# Redesigning a nanobody against a phage head-tail joining protein

The target is a phage head-tail joining protein domain-containing protein from Planctomycetota.

Target sequence: MADLLEQAASWLGRMRNAHLARAVTYQRGGQSVDLSATLGSTDYQVADESGLTVQAVATDFLIAADRLVLDGIRTLPRPGDRIRLADGERVKVYEVLDLAGGGHFRPSDPYGQTLRIHTKQVDEES

Starting nanobody: QVQLQESGGGLVQPGGSLRLSCAASGLTLSDYYASWYRQAPGKERELVATTYGPDYAPQYADSVKGRFTISRDNAKNTVSLQMNSLKPEDTAVYYCNLLKMKGSPDDEYWGQGTQVTVSS

Every structure here, and every gain, loss or neutral effect, is a computational estimate and not a measurement. Residues are numbered sequentially along each chain shown.

## 1. Positions 33, 55 and 56

The first design put glycine in place of Tyr33, glutamate in place of Asp55 and glycine in place of Tyr56. It was predicted to behave as a severely compromised binder, so the starting nanobody remained the baseline. Tyr33, in CDR1, had lain against the target's Phe105 while its side chain hydrogen-bonded to that residue's backbone. In CDR2, Tyr56 covered the target's Pro107, Asp109 and Pro110, and Asp55 only grazed Pro110. The altered complex could not be placed with confidence, so its new contacts are unknown. Glycine has no side chain to replace either tyrosine, which probably contributed, though the three substitutions cannot be separated.

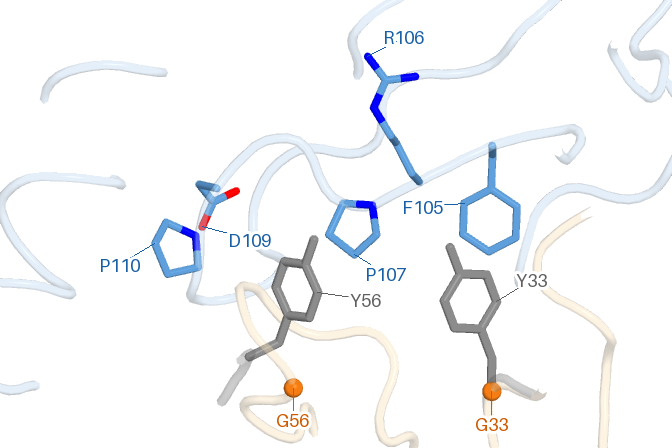
Glycine (orange) in place of Tyr33 and Tyr56 (gray), laid onto the earlier design's pose, with target residues Phe105, Arg106, Pro107, Asp109 and Pro110 in blue. These views use one predicted model apiece and draw its polar contacts as dashes; the discussion ignores those that don't recur across predictions.

## 2. Positions 101 and 106

Next came threonine in place of Met101 and histidine in place of Asp106, both in CDR3. The predicted status of this design was affinity improved over the baseline, and it became the new baseline. Met101 had made only light contact with the target's Gly103 and His104; Thr101 formed a backbone-to-backbone hydrogen bond with Gly103. Position 106 had no steady contact before or after. Elsewhere in CDR3, Leu99 gained contact with the target's Phe105. Because the new hydrogen bond runs through the backbone, the benefit may reflect how the loop settled more than threonine's side chain.

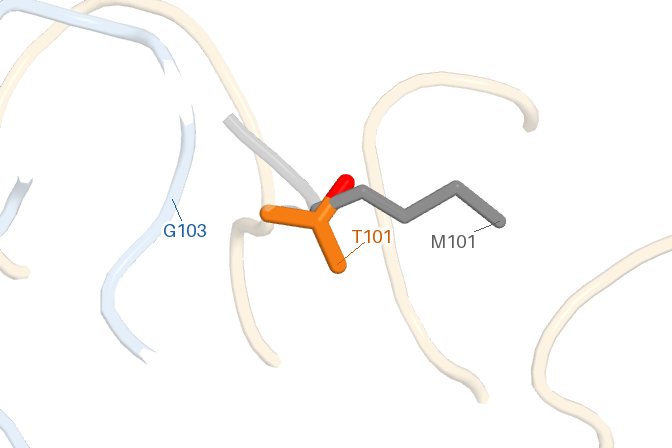
Threonine in place of Met101, with target residue Gly103.

## 3. Positions 33, 52 and 102

Relative to the baseline, isoleucine in place of Tyr33, phenylalanine in place of Tyr52 and tyrosine in place of Lys102 were together predicted to make the nanobody a far poorer binder of the target. They were not carried forward. Tyr33 had kept its hold on Phe105, Tyr52 in CDR2 lay against the target's Phe105 and Pro107, and Lys102 in CDR3 lightly touched Gly101 and Gly103. No reliable pose emerged for the new side chains. Isoleucine and phenylalanine both lack tyrosine's hydroxyl, so lost polar character is a plausible part of the cause, but the design does not show which substitution did the damage.

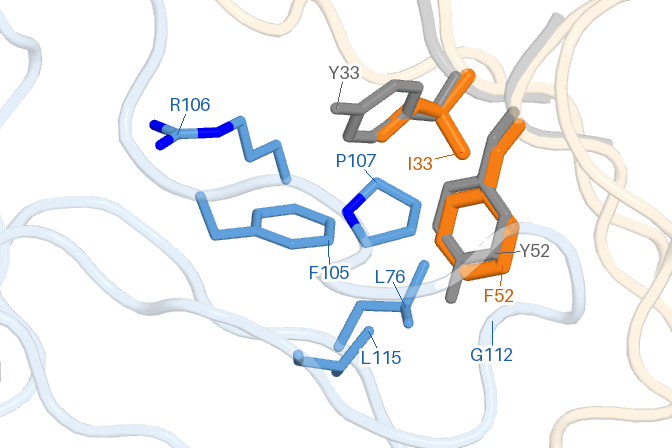
Isoleucine in place of Tyr33 and phenylalanine in place of Tyr52, with target residues Leu76, Phe105, Arg106, Pro107, Gly112 and Leu115.

## 4. Positions 97 and 103

The fourth design, evaluated with tryptophan in place of Asn97 and asparagine in place of Gly103, was predicted to bind more weakly than the baseline, which stayed in place. Both positions are in CDR3. Asn97 had just touched the target's Arg78, whereas Trp97 lay against Leu76. In exchange, position 103 lost its backbone-to-backbone hydrogen bond with the target's Gly101, keeping only slight contact, and Leu99 moved off Arg78. The lost hydrogen bond may have outweighed the new nonpolar contact.

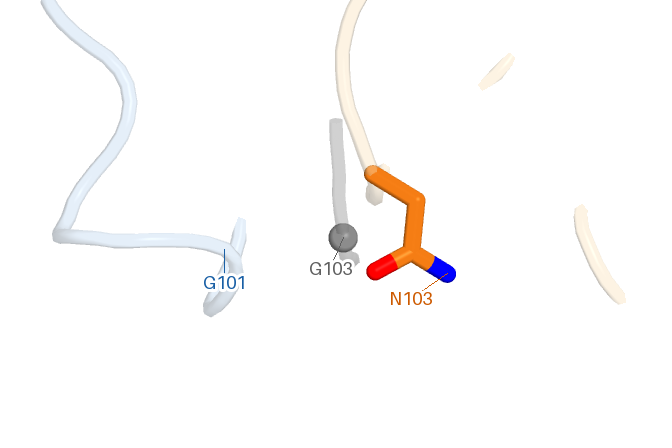
Asparagine in place of Gly103, with target residue Gly101.

## 5. Positions 33, 103 and 108

With tryptophan in place of Tyr33, leucine in place of Gly103 and glutamine in place of Glu108, the design was predicted to behave as a severely compromised binder, and the baseline did not change. Tyr33 had held Phe105, Gly103 had bonded to Gly101 through the backbone, and Glu108, in CDR3, had both rested against the target's Arg78 and formed a salt bridge with it. The new pose was too uncertain to read. Glutamine is neutral and cannot keep that salt bridge, a likely contributor, although the other two substitutions may matter as much.

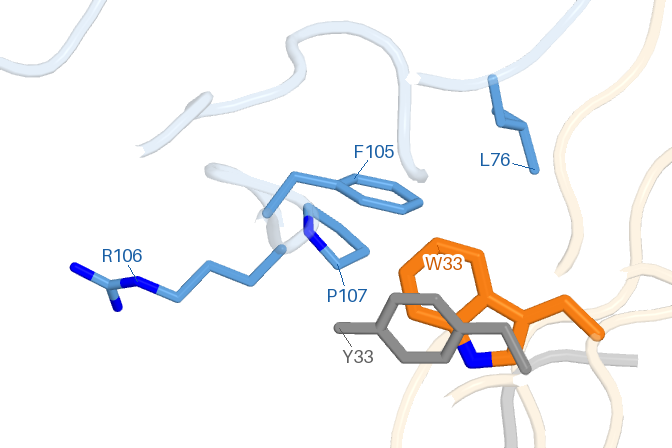
Tryptophan in place of Tyr33, with target residues Leu76, Phe105, Arg106 and Pro107.

## 6. Positions 52, 97 and 108

This design carried asparagine in place of Tyr52, aspartate in place of Asn97 and arginine in place of Glu108. Its predicted status was affinity greatly diminished versus the baseline, so it was set aside. Tyr52 had lain against the target's Phe105 and Pro107, Asn97 had skimmed Arg78, and Glu108 had paired with Arg78. What replaced these contacts could not be modelled dependably. Arg108 would place positive charge near the target's positive Arg78, and that repulsion probably hurt, alongside whatever the other changes cost.

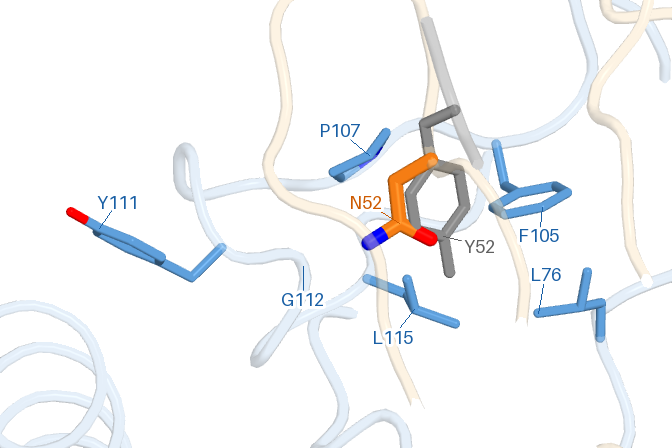
Asparagine in place of Tyr52, laid onto the earlier design's pose, with target residues Leu76, Phe105, Pro107, Tyr111, Gly112 and Leu115.

## 7. Positions 103 and 108

Relative to the baseline, asparagine in place of Gly103 and aspartate in place of Glu108 were predicted to make an equivalent binder of the target. The baseline was kept. Asn103 retained the backbone-to-backbone hydrogen bond with the target's Gly101 and added contact against the same residue. Asp108 kept the salt bridge with Arg78 but lost the broader contact Glu108 had made there. Aspartate carries the same negative charge as glutamate, which likely explains why the pairing survived.

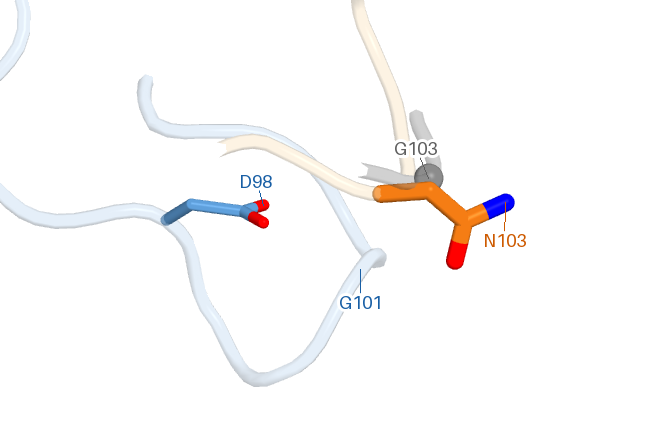
Asparagine in place of Gly103, with target residues Asp98 and Gly101.

## 8. Positions 99, 101 and 106

Evaluated with methionine in place of Leu99, methionine in place of Thr101 and aspartate in place of His106, this design was predicted to bind about as strongly as the baseline, which was again retained. Leu99 had reached the target's Leu76, Arg78, His104 and Phe105; Met99 kept only His104. Position 101 held its backbone-to-backbone hydrogen bond with Gly103, and position 106 still lacked steady contact. Small gains appeared elsewhere: a hydrogen bond from the backbone of Tyr60 to Arg74, and contacts from Lys102 to Gly102 and from Pro105 to Asp98. These may have offset the narrower reach of Met99.

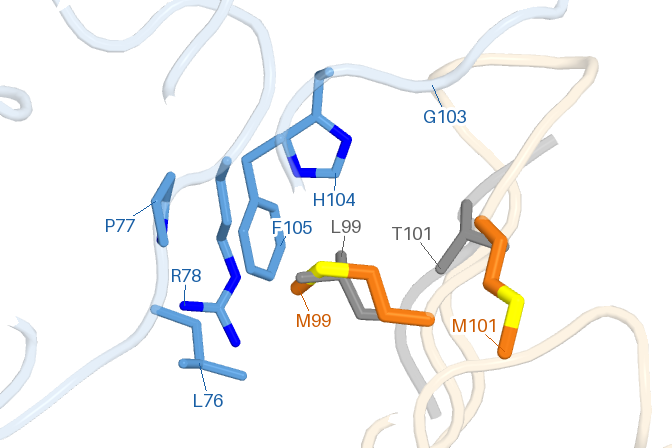
Methionine in place of Leu99 and Thr101, with target residues Leu76, Pro77, Arg78, Gly103, His104 and Phe105.

## 9. Positions 33, 35 and 59

Leucine in place of Tyr33, methionine in place of Ser35 and asparagine in place of Gln59 gave a design predicted to behave as a compromised binder, and the baseline stood. Leu33 still lay against Phe105 but lost the hydrogen bond to its backbone. Met35, in CDR1, gained contact with the target's Leu76, which Ser35 had hardly reached. In CDR2, Asn59 kept Gln59's hydrogen bonds to Arg74 and the backbone of Tyr111, but not its contact with Gly112. His106 gained Asp98, while Tyr56 lost Pro110, Leu99 lost Phe105 and Glu108 kept only its salt bridge with Arg78. Leucine has no polar group to replace tyrosine's hydroxyl, which may account for part of the loss.

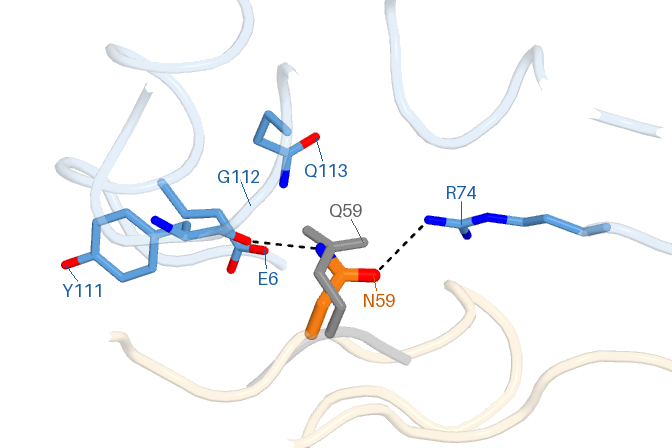
Asparagine in place of Gln59, with target residues Glu6, Arg74, Tyr111, Gly112 and Gln113.

## 10. Positions 105 and 108

For serine in place of Pro105 and aspartate in place of Glu108, the predicted status was affinity diminished versus the baseline. Neither substitution was carried forward. Pro105, in CDR3, had made no steady contact, and Ser105 merely approached the target's Pro79. Asp108 preserved both the salt bridge and the close contact with Arg78. Nothing in these contacts explains the loss.

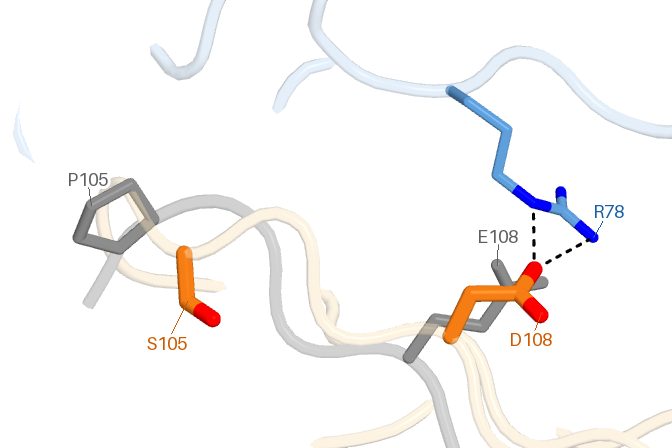
Serine in place of Pro105 and aspartate in place of Glu108, with target residue Arg78.

## 11. Positions 33, 102 and 103

Relative to the baseline, leucine in place of Tyr33, arginine in place of Lys102 and proline in place of Gly103 were predicted to make a far poorer binder of the target, leaving the baseline unchanged. The contacts at stake were Tyr33 with Phe105, the light touch of Lys102 on Gly101 and Gly103, and the backbone-to-backbone hydrogen bond between binder Gly103 and target Gly101. The pose was not trustworthy enough to show what became of them. Proline restricts the backbone more than glycine does and may have disturbed the loop, but Leu33 and Arg102 could also be responsible.

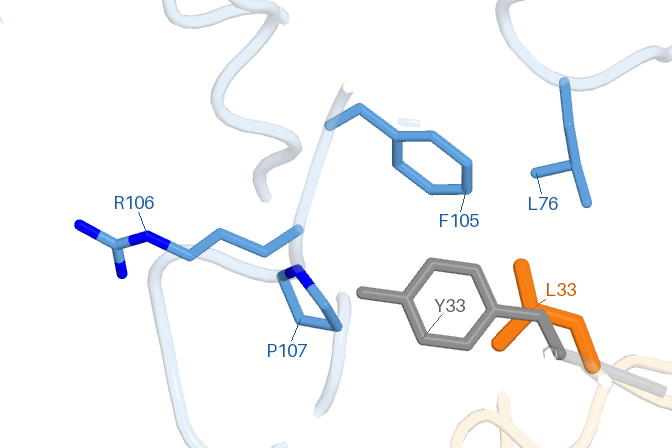
Leucine in place of Tyr33, with target residues Leu76, Phe105, Arg106 and Pro107.

## 12. Positions 103, 105 and 108

Evaluated with asparagine in place of Gly103, serine in place of Pro105 and aspartate in place of Glu108, this nanobody was predicted to bind more strongly than the baseline, and it became the new one. Asn103 kept its backbone-to-backbone hydrogen bond with the target's Gly101, lay against that residue, and added a backbone hydrogen bond to Asp98. The binder's Ser104 gained a backbone hydrogen bond to Asp98 and a side-chain one to the target's His104. Lys102 gained contact with Gly102, Ser105 lightly touched Pro79, and Asp108 held its salt bridge with Arg78. The added polar contacts plausibly underlie the gain. Designs 7 and 10 each lacked one of these substitutions and did not improve, so Asn103 and Ser105 each appear to help when the other two are present.

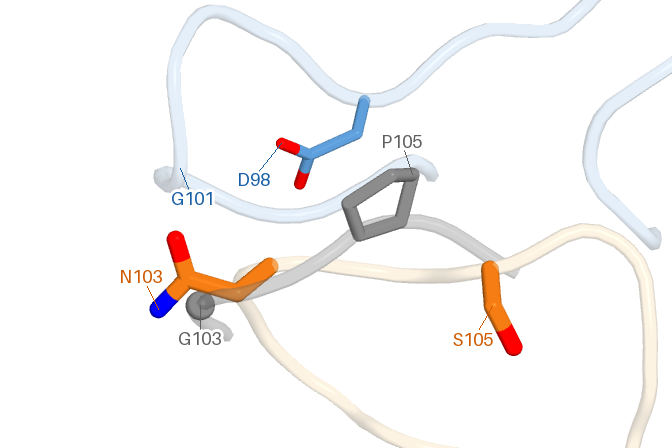
Asparagine in place of Gly103 and serine in place of Pro105, with target residues Asp98 and Gly101.

## 13. Positions 97, 101 and 106

Tryptophan in place of Asn97, glutamate in place of Thr101 and aspartate in place of His106 together were predicted to behave as an improved binder, and all three entered the baseline. Asn97 had no steady contact by this stage; Trp97 lay against the target's Leu76. Glu101 touched Gly103 and His104 only lightly, much as Thr101 had, and Asp106 made looser contact around Pro79 than His106. In the framework, Tyr37 gained contact with Ile73 and a side-chain hydrogen bond to the backbone of Arg74, while Glu44 lost Ile73. A large aromatic side chain against nonpolar Leu76 is a reasonable source of the benefit, though no design isolates it.

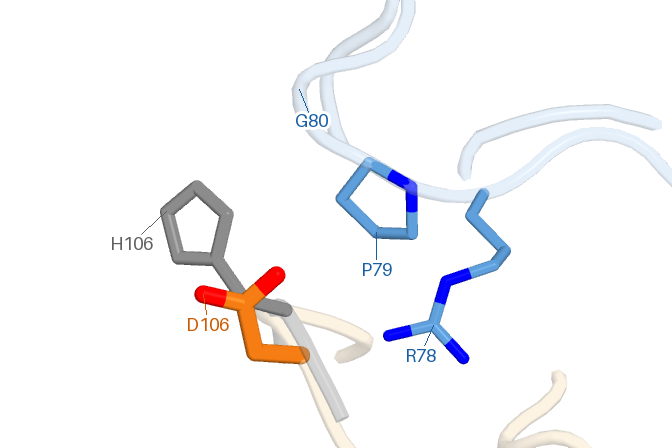
Aspartate in place of His106, with target residues Arg78, Pro79 and Gly80.

## 14. Positions 55, 99 and 105

The next design had glutamate in place of Asp55, phenylalanine in place of Leu99 and alanine in place of Ser105. Its predicted status was affinity greatly diminished versus the baseline, and it was dropped. Asp55 and Ser105 had made only marginal contact, with Pro110 and Pro79 respectively, whereas Leu99 lay against the target's Leu76, His104 and Phe105. The altered interface was not confidently modelled. Phenylalanine is bulkier than leucine and may have fitted poorly there, but the blame cannot be assigned.

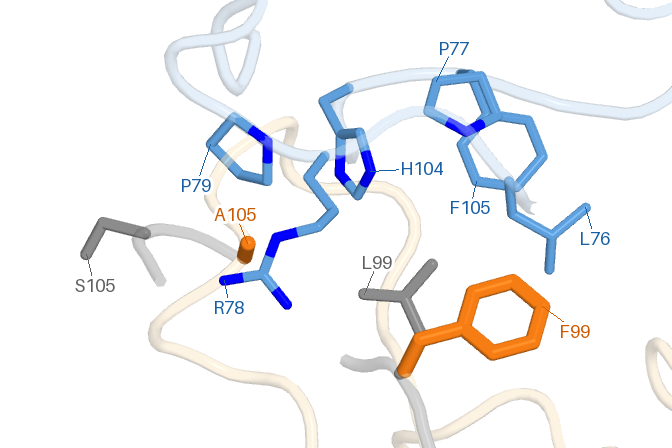
Phenylalanine in place of Leu99 and alanine in place of Ser105, laid onto the earlier design's pose, with target residues Leu76, Pro77, Arg78, Pro79, His104 and Phe105.

## 15. Positions 56, 104 and 105

Relative to the baseline, histidine in place of Tyr56, glutamine in place of Ser104 and isoleucine in place of Ser105 were predicted to make a far poorer binder of the target. The baseline held. Tyr56 had covered the target's Pro107 and Pro110, Ser104 had hydrogen-bonded to His104, and Ser105 had grazed Pro79. The replacements had no dependable pose. Histidine is smaller and more polar than tyrosine, so it may cover the two prolines less well; the other changes could also have contributed.

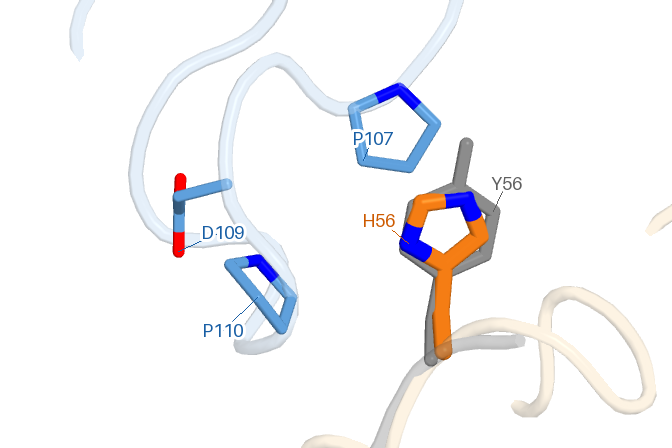
Histidine in place of Tyr56, laid onto the earlier design's pose, with target residues Pro107, Asp109 and Pro110.

## 16. Positions 59, 102 and 104

Evaluated with glutamate in place of Gln59, asparagine in place of Lys102 and arginine in place of Ser104, this design was predicted to bind far more weakly than the baseline, which was retained. Gln59 had hydrogen-bonded to the backbone of the target's Tyr111 and lain against Tyr111 and Gly112. Lys102 had rested on Gly102, and Ser104 had bonded to His104. Their replacements could not be positioned reliably. Glu59 puts a negative charge where a neutral amide had served, one possible cause among three.

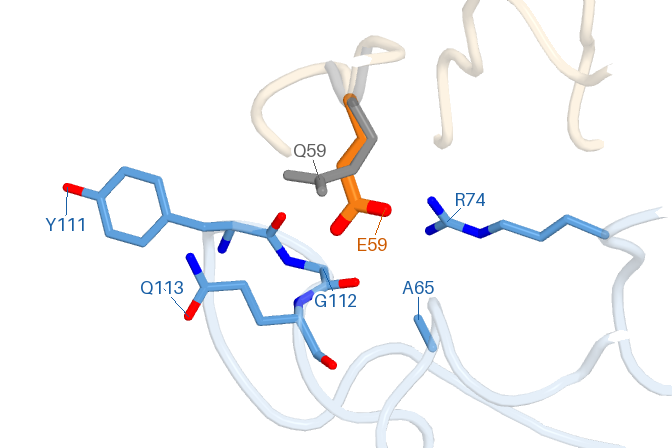
Glutamate in place of Gln59, laid onto the earlier design's pose, with target residues Ala65, Arg74, Tyr111, Gly112 and Gln113.

## 17. Positions 33, 97 and 103

The last design placed threonine in place of Tyr33, asparagine in place of Trp97 and glycine in place of Asn103, the latter two restoring the starting residues. It was predicted to behave as a severely compromised binder and was not adopted. Tyr33 had still gripped Phe105, Trp97 had lain against Leu76, and Asn103 had held its backbone-to-backbone hydrogen bond with Gly101. The resulting pose was unclear. Threonine keeps a hydroxyl but lacks an aromatic ring, so it probably replaces Tyr33 poorly, though the two reversions may have added to the loss.

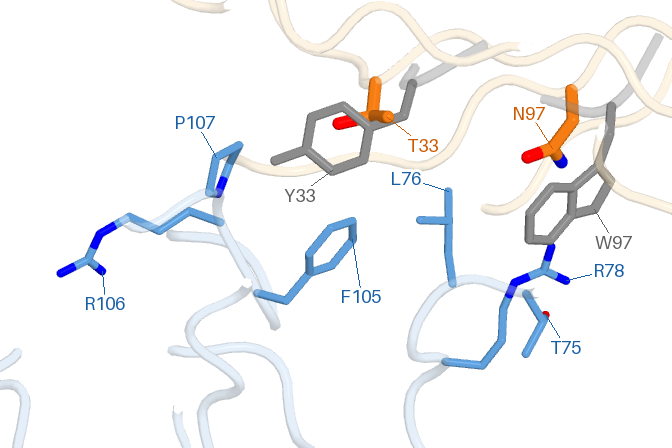
Threonine in place of Tyr33 and asparagine in place of Trp97, with target residues Thr75, Leu76, Arg78, Phe105, Arg106 and Pro107.

## The final design

The best design overall was the one from the thirteenth trial. It differs from the starting nanobody by Trp97, Glu101, Asn103, Ser105 and Asp108; position 106 returned to its original aspartate. It was predicted to bind far better than the start, with moderate confidence in the modelled interface.

Final nanobody: QVQLQESGGGLVQPGGSLRLSCAASGLTLSDYYASWYRQAPGKERELVATTYGPDYAPQYADSVKGRFTISRDNAKNTVSLQMNSLKPEDTAVYYCWLLKEKNSSDDDYWGQGTQVTVSS

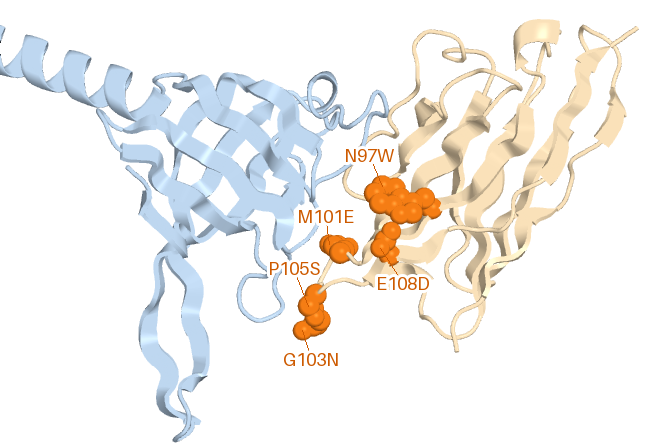
The whole final complex, with the target in pale blue, the binder in pale orange, and the side chains that differ from the start as orange spheres.

## What this target wants from a binder

The predictions favor an aromatic, partly polar surface from CDR1 and CDR2. Tyr33 is the clearest case: glycine, isoleucine, tryptophan, leucine and threonine all accompanied losses. Its ring against Phe105 and its hydrogen bond to that residue's backbone seem to be wanted together. Tyr52, against Leu76, Phe105 and Pro107, and Tyr56, against Pro107 and Pro110, are also best kept. Gln59 is favored over asparagine or glutamate for reaching Tyr111 and Gly112. All of these replacements were tested in combination, so their separate costs remain uncertain.

In CDR3, position 108 needs a negative charge to pair with the target's Arg78. Aspartate served in the final design, while glutamine and arginine appeared only in designs with large predicted losses. Asn103 and Ser105 are favored as a pair alongside Asp108. Trp97 suits Leu76, but its value depended on context: it accompanied a loss in one background and a gain in another. Leu99 is a sound nonpolar choice; methionine was tolerated in one combination, whereas phenylalanine appeared in a failed one. Lys102 and Ser104 are safest left alone, since every design that changed them was predicted to do much worse.

Positions 101 and 106 accepted several side chains, and neither shows a clear requirement. The main things to avoid are removing the CDR tyrosines, placing positive or neutral side chains opposite Arg78, and putting leucine or proline at position 103, with the caution that neither of those last two was tested alone.